The starting design was a nanobody directed at the sulfur carrier subunit of bacterial molybdopterin synthase.

Starting nanobody: QVQLQESGGGLVQAGGSLRLSCAASGRTDSISNYGWFRQAPGTEREFVAAINARDGDTYYADSVKGRFTISIDKAKNTVYLQMNSLKPEDTAVYYCAALTLYSPRHMQLYWGQGTQVTVSS

Target: MPSHRVLLFATLRDLAGQESVNVHLPAEATVGQLRRALAEQYPALTPYLDTAIIAVNHAFTTDDTPIHPEDEIAAFPPVSGG

Structure prediction before any mutation:
Amino acid sequence: MPSHRVLLFATLRDLAGQESVNVHLPAEATVGQLRRALAEQYPALTPYLDTAIIAVNHAFTTDDTPIHPEDEIAAFPPVSGG
Amino acid sequence: QVQLQESGGGLVQAGGSLRLSCAASGRTDSISNYGWFRQAPGTEREFVAAINARDGDTYYADSVKGRFTISIDKAKNTVYLQMNSLKPEDTAVYYCAALTLYSPRHMQLYWGQGTQVTVSS
């Protein structure tokens, strides 16, 4: 399976202990599948993954948004207030 | 380096309309995407709408399609959310969000303080 690189920010980066992770998914997958695969392959991130803000190629997404191996994917934890 | 200030929230009867504004300041030339999210008490913040800052392409959560319109006034660095046909289920604090791209692999997510929208039956 192709590897999708996910940049991690803030608390997600701290929990993973690294700036990015590689997630194994089919070449034609969705953001929703990415969330599930992140939880399975990096369990330390699980507390934040359901609510994480996932950006693909510098745009906000929904869970139905398609992703590809060369996409720039970023994950941010949600924040309360400002 | 980016600040976002929402306005336009308030109390409105079901079926009514409101327009939210989000004024961006700071390094606004670095913003690639604006979005609106909302959060009701006891729930997680959820996506509502987004607009690409360069080409103006828009997209929406299914729950608001056909009722809400996101737009941008680039000269004012202001993003709007026109909310029509409001339902009690739309009651939430609405947050403006901005994604910036400062350099390859250097992105930041900024949030406003939020503006309350309350829809009464």

Numbering runs sequentially along each chain rather than by an antibody scheme. Binder Phe37, Ala50, Ala97, Leu99 and Leu109 gathered around target Phe60, a loop residue, while CDR3 also covered the target's strand residues Ile53 and Phe76. Binder Ser32, Asn33 and Tyr59 hydrogen-bonded to the backbone of the Phe60 loop. All structures, and all effects on binding, were computed rather than measured.

The first variant made the binder replacements Tyr34Gln + Ala50Pro + Leu99Phe + Leu101Ile. Tyr34 had grazed target Phe60, Ala50 and Leu99 had rested against it, and Leu101 had met target His58. This variant was flagged as probably far looser than the starting design. It had no reliable docked position, so contacts could not explain the loss.

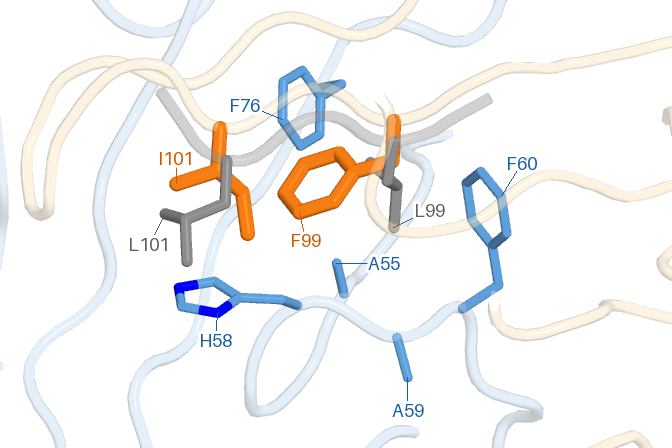
Leu99Phe + Leu101Ile near target His58, Phe60 and Phe76, with old side chains gray, new ones orange and target residues blue. Throughout, dashed lines are the polar contacts of just the one model drawn; a bond that most other predictions lack is treated as absent in the text.

Leu99Phe + Leu101Ile repeated only the CDR3 pair. Both leucines had touched target His58, with Leu99 also reaching target Ala59, Phe60 and Phe76. The variant showed reduced predicted binding. Phe99 traded target Ala59 for Ala55, and binder Asn33 moved its hydrogen bond from the backbone of target Phe60 to that of His58. The larger ring may have shifted the fit.

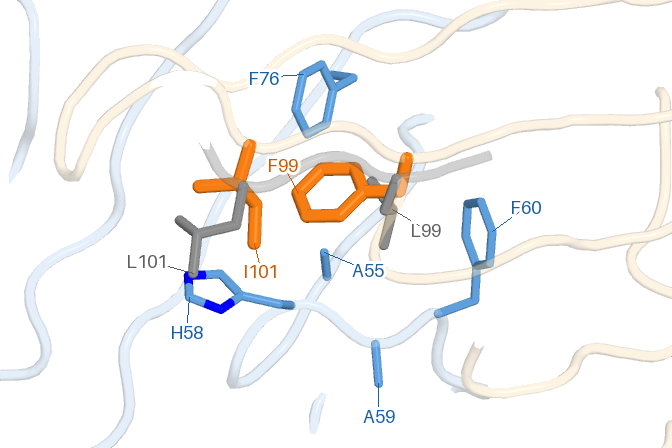
Leu99Phe + Leu101Ile beside target Ala55, His58, Ala59, Phe60 and Phe76.

Gly35Ser + Leu99Gln changed a CDR1 glycine just touching target Phe60, along with the same central leucine. In the model, it performed far worse than the running best. No trustworthy complex emerged, perhaps because polar groups are costly to bury beside an aromatic ring.

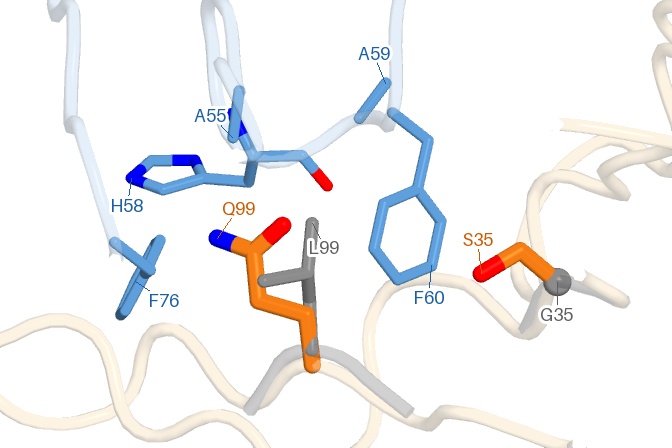
Gly35Ser + Leu99Gln laid onto the earlier pose, near target His58, Phe60 and Phe76.

In Asn33Asp + Met107Leu, the asparagine had bonded to target Phe60's backbone, and the CDR3 methionine had touched target Phe9, His58, Glu72 and Ala74. The pair produced roughly equivalent predicted binding. The similarly shaped Asp33 kept the bond, while Leu107 met target His58 and Phe76, apparently a fair exchange. Neither replacement was kept.

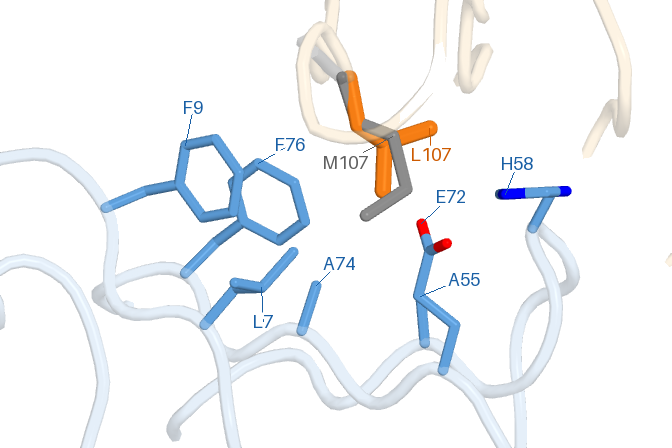
Met107Leu among target Phe9, His58, Glu72, Ala74 and Phe76.

Ser32Arg + Gly35Val + Leu99Ser + Arg105Ile altered a serine bonded to target His58, two neighbors of target Phe60, and a CDR3 arginine lying against target Leu7 near the like-charged Arg5. It was likely a large setback, and could not be placed with confidence. Crowding or lost packing around Phe60 may have outweighed any relief of charge repulsion.

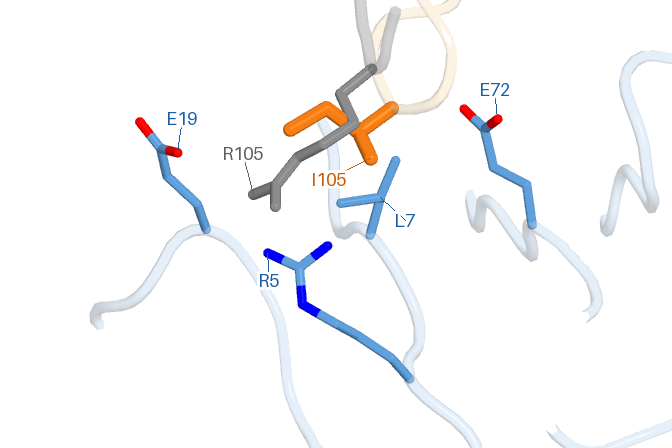
Arg105Ile laid onto the earlier pose, near target Arg5, Leu7, Glu19 and Glu72.

Ser32Tyr + Leu101Ala changed two partners of target His58, one bonding to its backbone and one leaning against it. Recognition was expected to continue about unaltered. Both new residues touched His58, and binder Met107 gained target Phe76, suggesting that neither the hydrogen bond nor the leucine's bulk was essential. The starting design remained the running best.

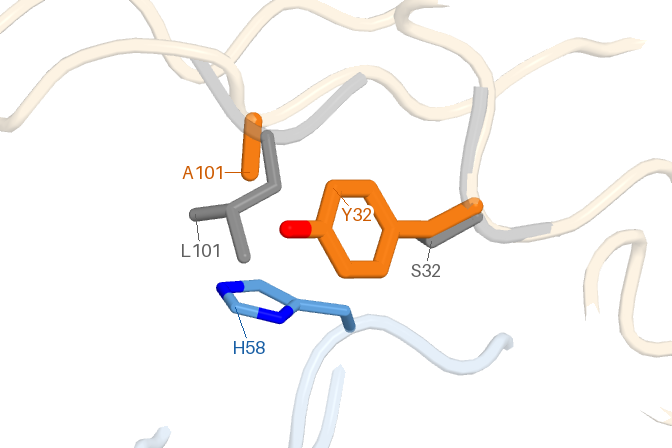
Ser32Tyr + Leu101Ala around target His58.

Ala98Gly + Leu109Met lay in CDR3, where the alanine had brushed target Phe60 and the leucine had nestled among target Ile53, Phe60 and Phe76. Binding was predicted to be looser. Met109 kept all three partners, but binder Tyr59 lost its packing and hydrogen bond with Phe60. Two more flexible residues may have unsettled the interface.

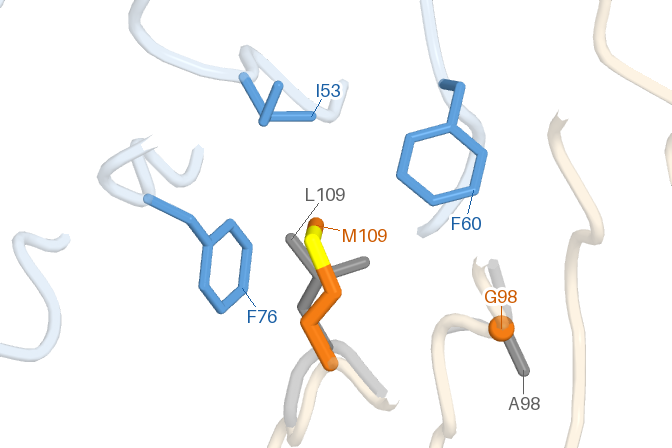
Ala98Gly + Leu109Met near target Ile53, Phe60 and Phe76.

Ser32Pro + Leu109Ile replaced the serine bonded to target His58 and the leucine in that hydrophobic cluster. Computed binding was essentially unchanged, and the pair was not retained. Ile109 held the same partners and Pro32 touched His58. Binder Asn33 and Ala50 lost packing against target Phe60 while binder Met107 gained target Phe76, so the changes may have balanced.

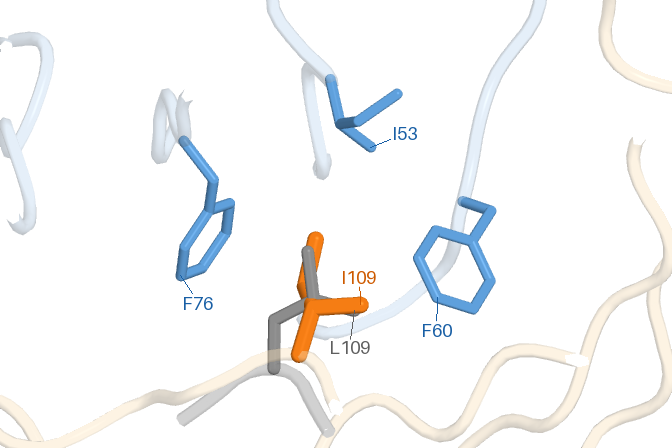
Leu109Ile among target Ile53, Phe60 and Phe76.

Gly35Ile + Ala97Val enlarged two small residues facing target Phe60. The variant was predicted to perform far worse than the running best, with no credible binding arrangement. The added branches plausibly took space that the target's ring needed.

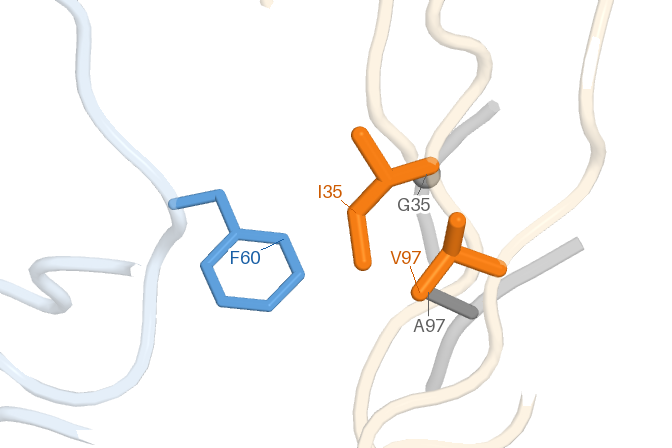
Gly35Ile + Ala97Val beside target Phe60.

Ser32Gly + Asn33Ile + Tyr34Lys + Leu109Lys rewrote the CDR1 stretch along target His58 and Phe60, plus the cluster leucine. It produced much looser predicted binding and no dependable complex. Burying a charge at binder position 109 was one possible cause among the four replacements.

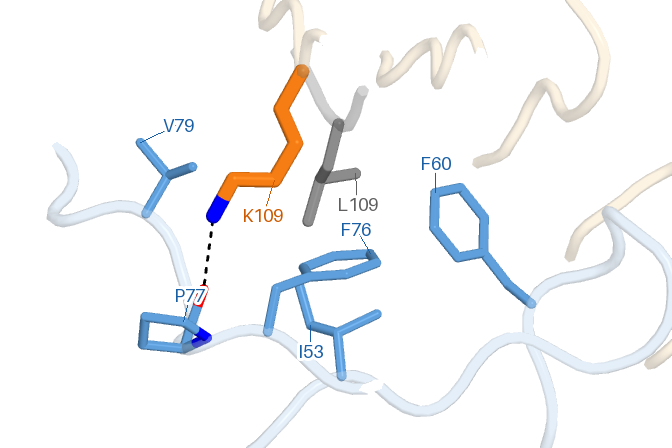
Leu109Lys near target Ile53, Phe60, Phe76 and Val79.

Ser32Ala + Leu101Thr again changed the serine bonded to target His58 and the leucine resting against it. This was likely an improvement, and it became the running best. Both new side chains only grazed His58, but the backbone of binder Thr100 now hydrogen-bonded to it, and binder Met107 reached target Phe76. Smaller side chains may have let CDR3 settle more favorably.

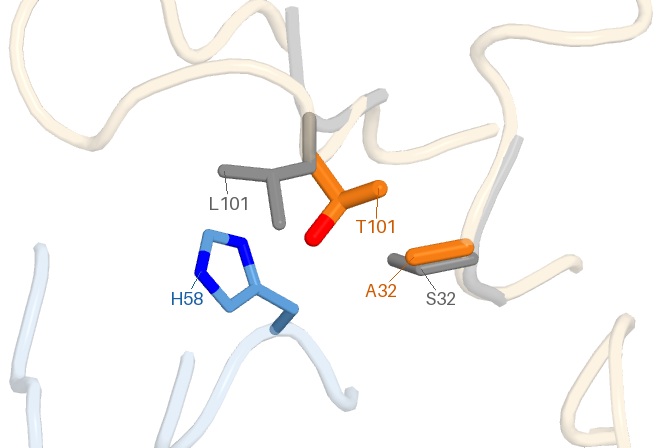
Ser32Ala + Leu101Thr around target His58.

On that background came Tyr59Arg + Ala97Val + Ala98Ser + Leu109Asn. Tyr59, in CDR2, had by then been touching target Thr61 and bonding to target Thr62 and Thr65; the other three bordered target Phe60. Recognition was predicted to deteriorate. Arg59 bonded to Phe60's backbone instead, Asn109 lacked the leucine's contact with target Ile53, and binder Thr100 lost its bond. Poorer hydrophobic coverage probably contributed.

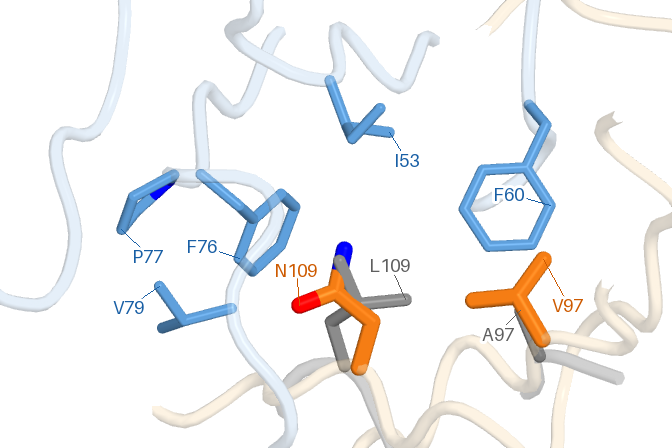
Ala97Val + Leu109Asn near target Ile53, Phe60 and Phe76.

Ala32Thr + Gly35Ala + Tyr59Phe + Leu109Arg changed light contacts with target His58 and Phe60, the tyrosine bonded to the target threonines, and the cluster leucine. It was flagged as probably far looser in the model, which gave no reliable placement. Arginine in a hydrophobic site and lost room at binder position 35 were both plausible causes.

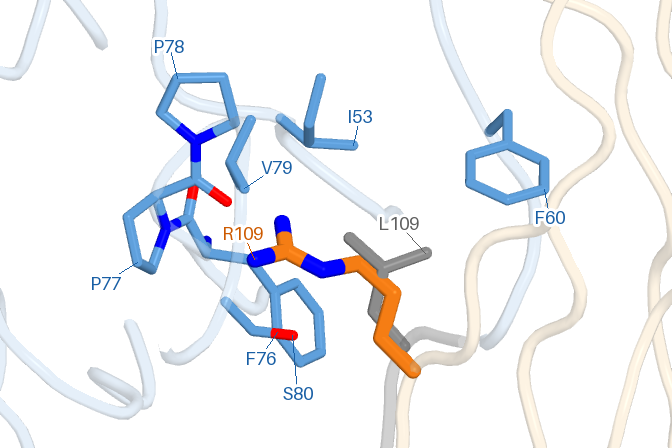
Leu109Arg laid onto the earlier pose, near target Ile53, Phe60, Phe76 and Val79.

In Arg105His + Met107Leu, the arginine had skimmed target Phe9 and the methionine had covered target His58, Ala74 and Phe76. Predicted binding was about unchanged, so the running best stood. His105 found no stable partner, Leu107 kept His58 and Phe76, and binder Thr100 lost its bond. This edge of the interface appeared tolerant.

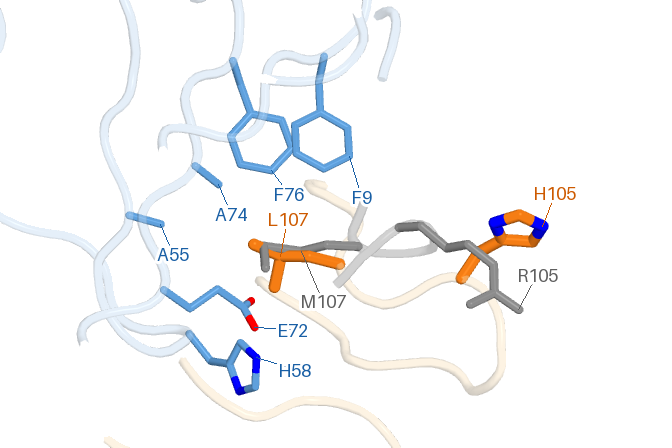
Arg105His + Met107Leu near target Phe9, His58, Ala74 and Phe76.

Asn33Ala + Asn52Arg + Thr101Val + Met107Leu spanned all three CDRs. Asn33 had bonded to target Phe60, Asn52 had lacked a steady partner, and Thr101 and Met107 had bordered target His58. The variant performed better in the prediction and became the running best. Arg52 bonded to target Asn57's backbone and lay along His58 and Ala59. Ala33, Val101 and Leu107 touched target Phe60, His58 and Phe9, respectively. Arginine's reach may have helped offset the bonds lost from binder positions 33 and 100, although no variant isolated it.

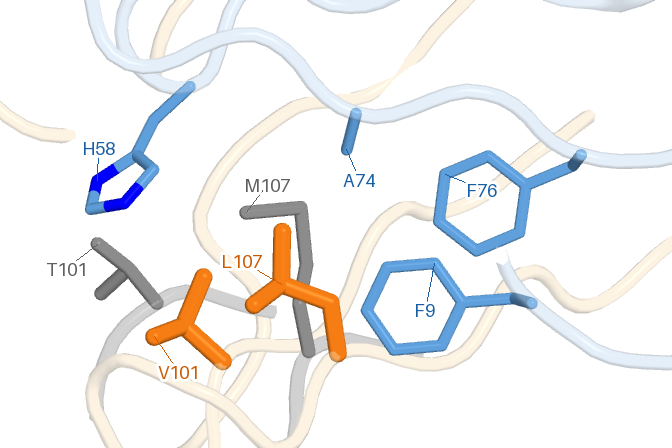
Thr101Val + Met107Leu near target Phe9, His58, Ala74 and Phe76.

Tyr34Met + Leu109Ile replaced a tyrosine grazing target Phe60 and the leucine among target Ile53, Phe60 and Phe76. It produced tighter predicted binding and was carried forward. Both positions kept their contacts, and binder Tyr59 gained target Thr61, which hardly explained the improvement. Leu109Ile had earlier been part of a neutral pair, but in a different background, so neither replacement could take sole credit.

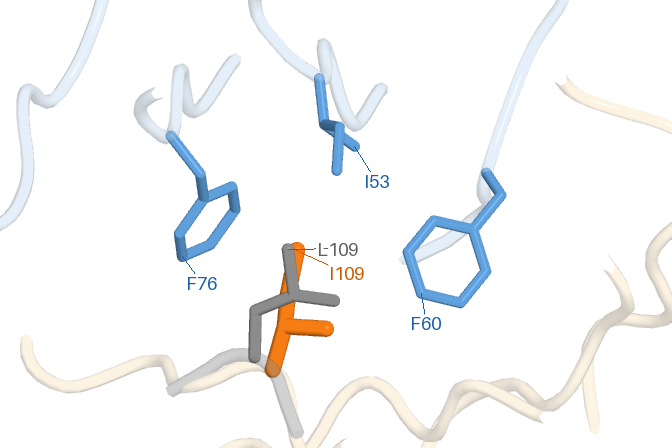
Leu109Ile beside target Ile53, Phe60 and Phe76.

That variant was the overall best, predicted to bind far better than the start. Relative to it, the design carried Ser32Ala + Asn33Ala + Tyr34Met + Asn52Arg + Leu101Val + Met107Leu + Leu109Ile.

Final nanobody: QVQLQESGGGLVQAGGSLRLSCAASGRTDSIAAMGWFRQAPGTEREFVAAIRARDGDTYYADSVKGRFTISIDKAKNTVYLQMNSLKPEDTAVYYCAALTVYSPRHLQIYWGQGTQVTVSS

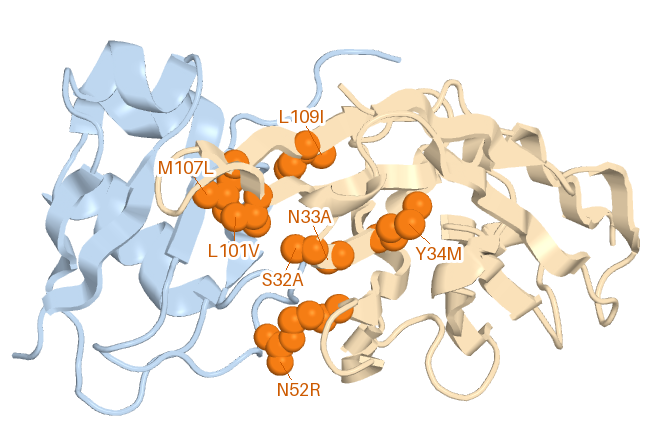
The final complex, with the target pale blue, the binder pale orange and side chains differing from the start as orange spheres.

The predictions favored a close hydrophobic fit around target Phe60, Ile53 and Phe76, carried by binder Phe37, Ala50, Ala97, Leu99, Trp111 and a leucine or isoleucine at 109. Along the target loop from Asn57 to Phe60, they favored combinations with alanine at binder positions 32 and 33, a compact threonine or valine at 101, and an arginine at 52 long enough to reach the target backbone. Methionine was accommodated at binder position 34, and either methionine or leucine at 107.

The predictions argued against enlarging binder Gly35, making Leu99 aromatic or polar, and placing a polar or charged residue at 109. Each of these appeared only alongside other replacements, so the cautions rested on recurring patterns rather than isolated tests.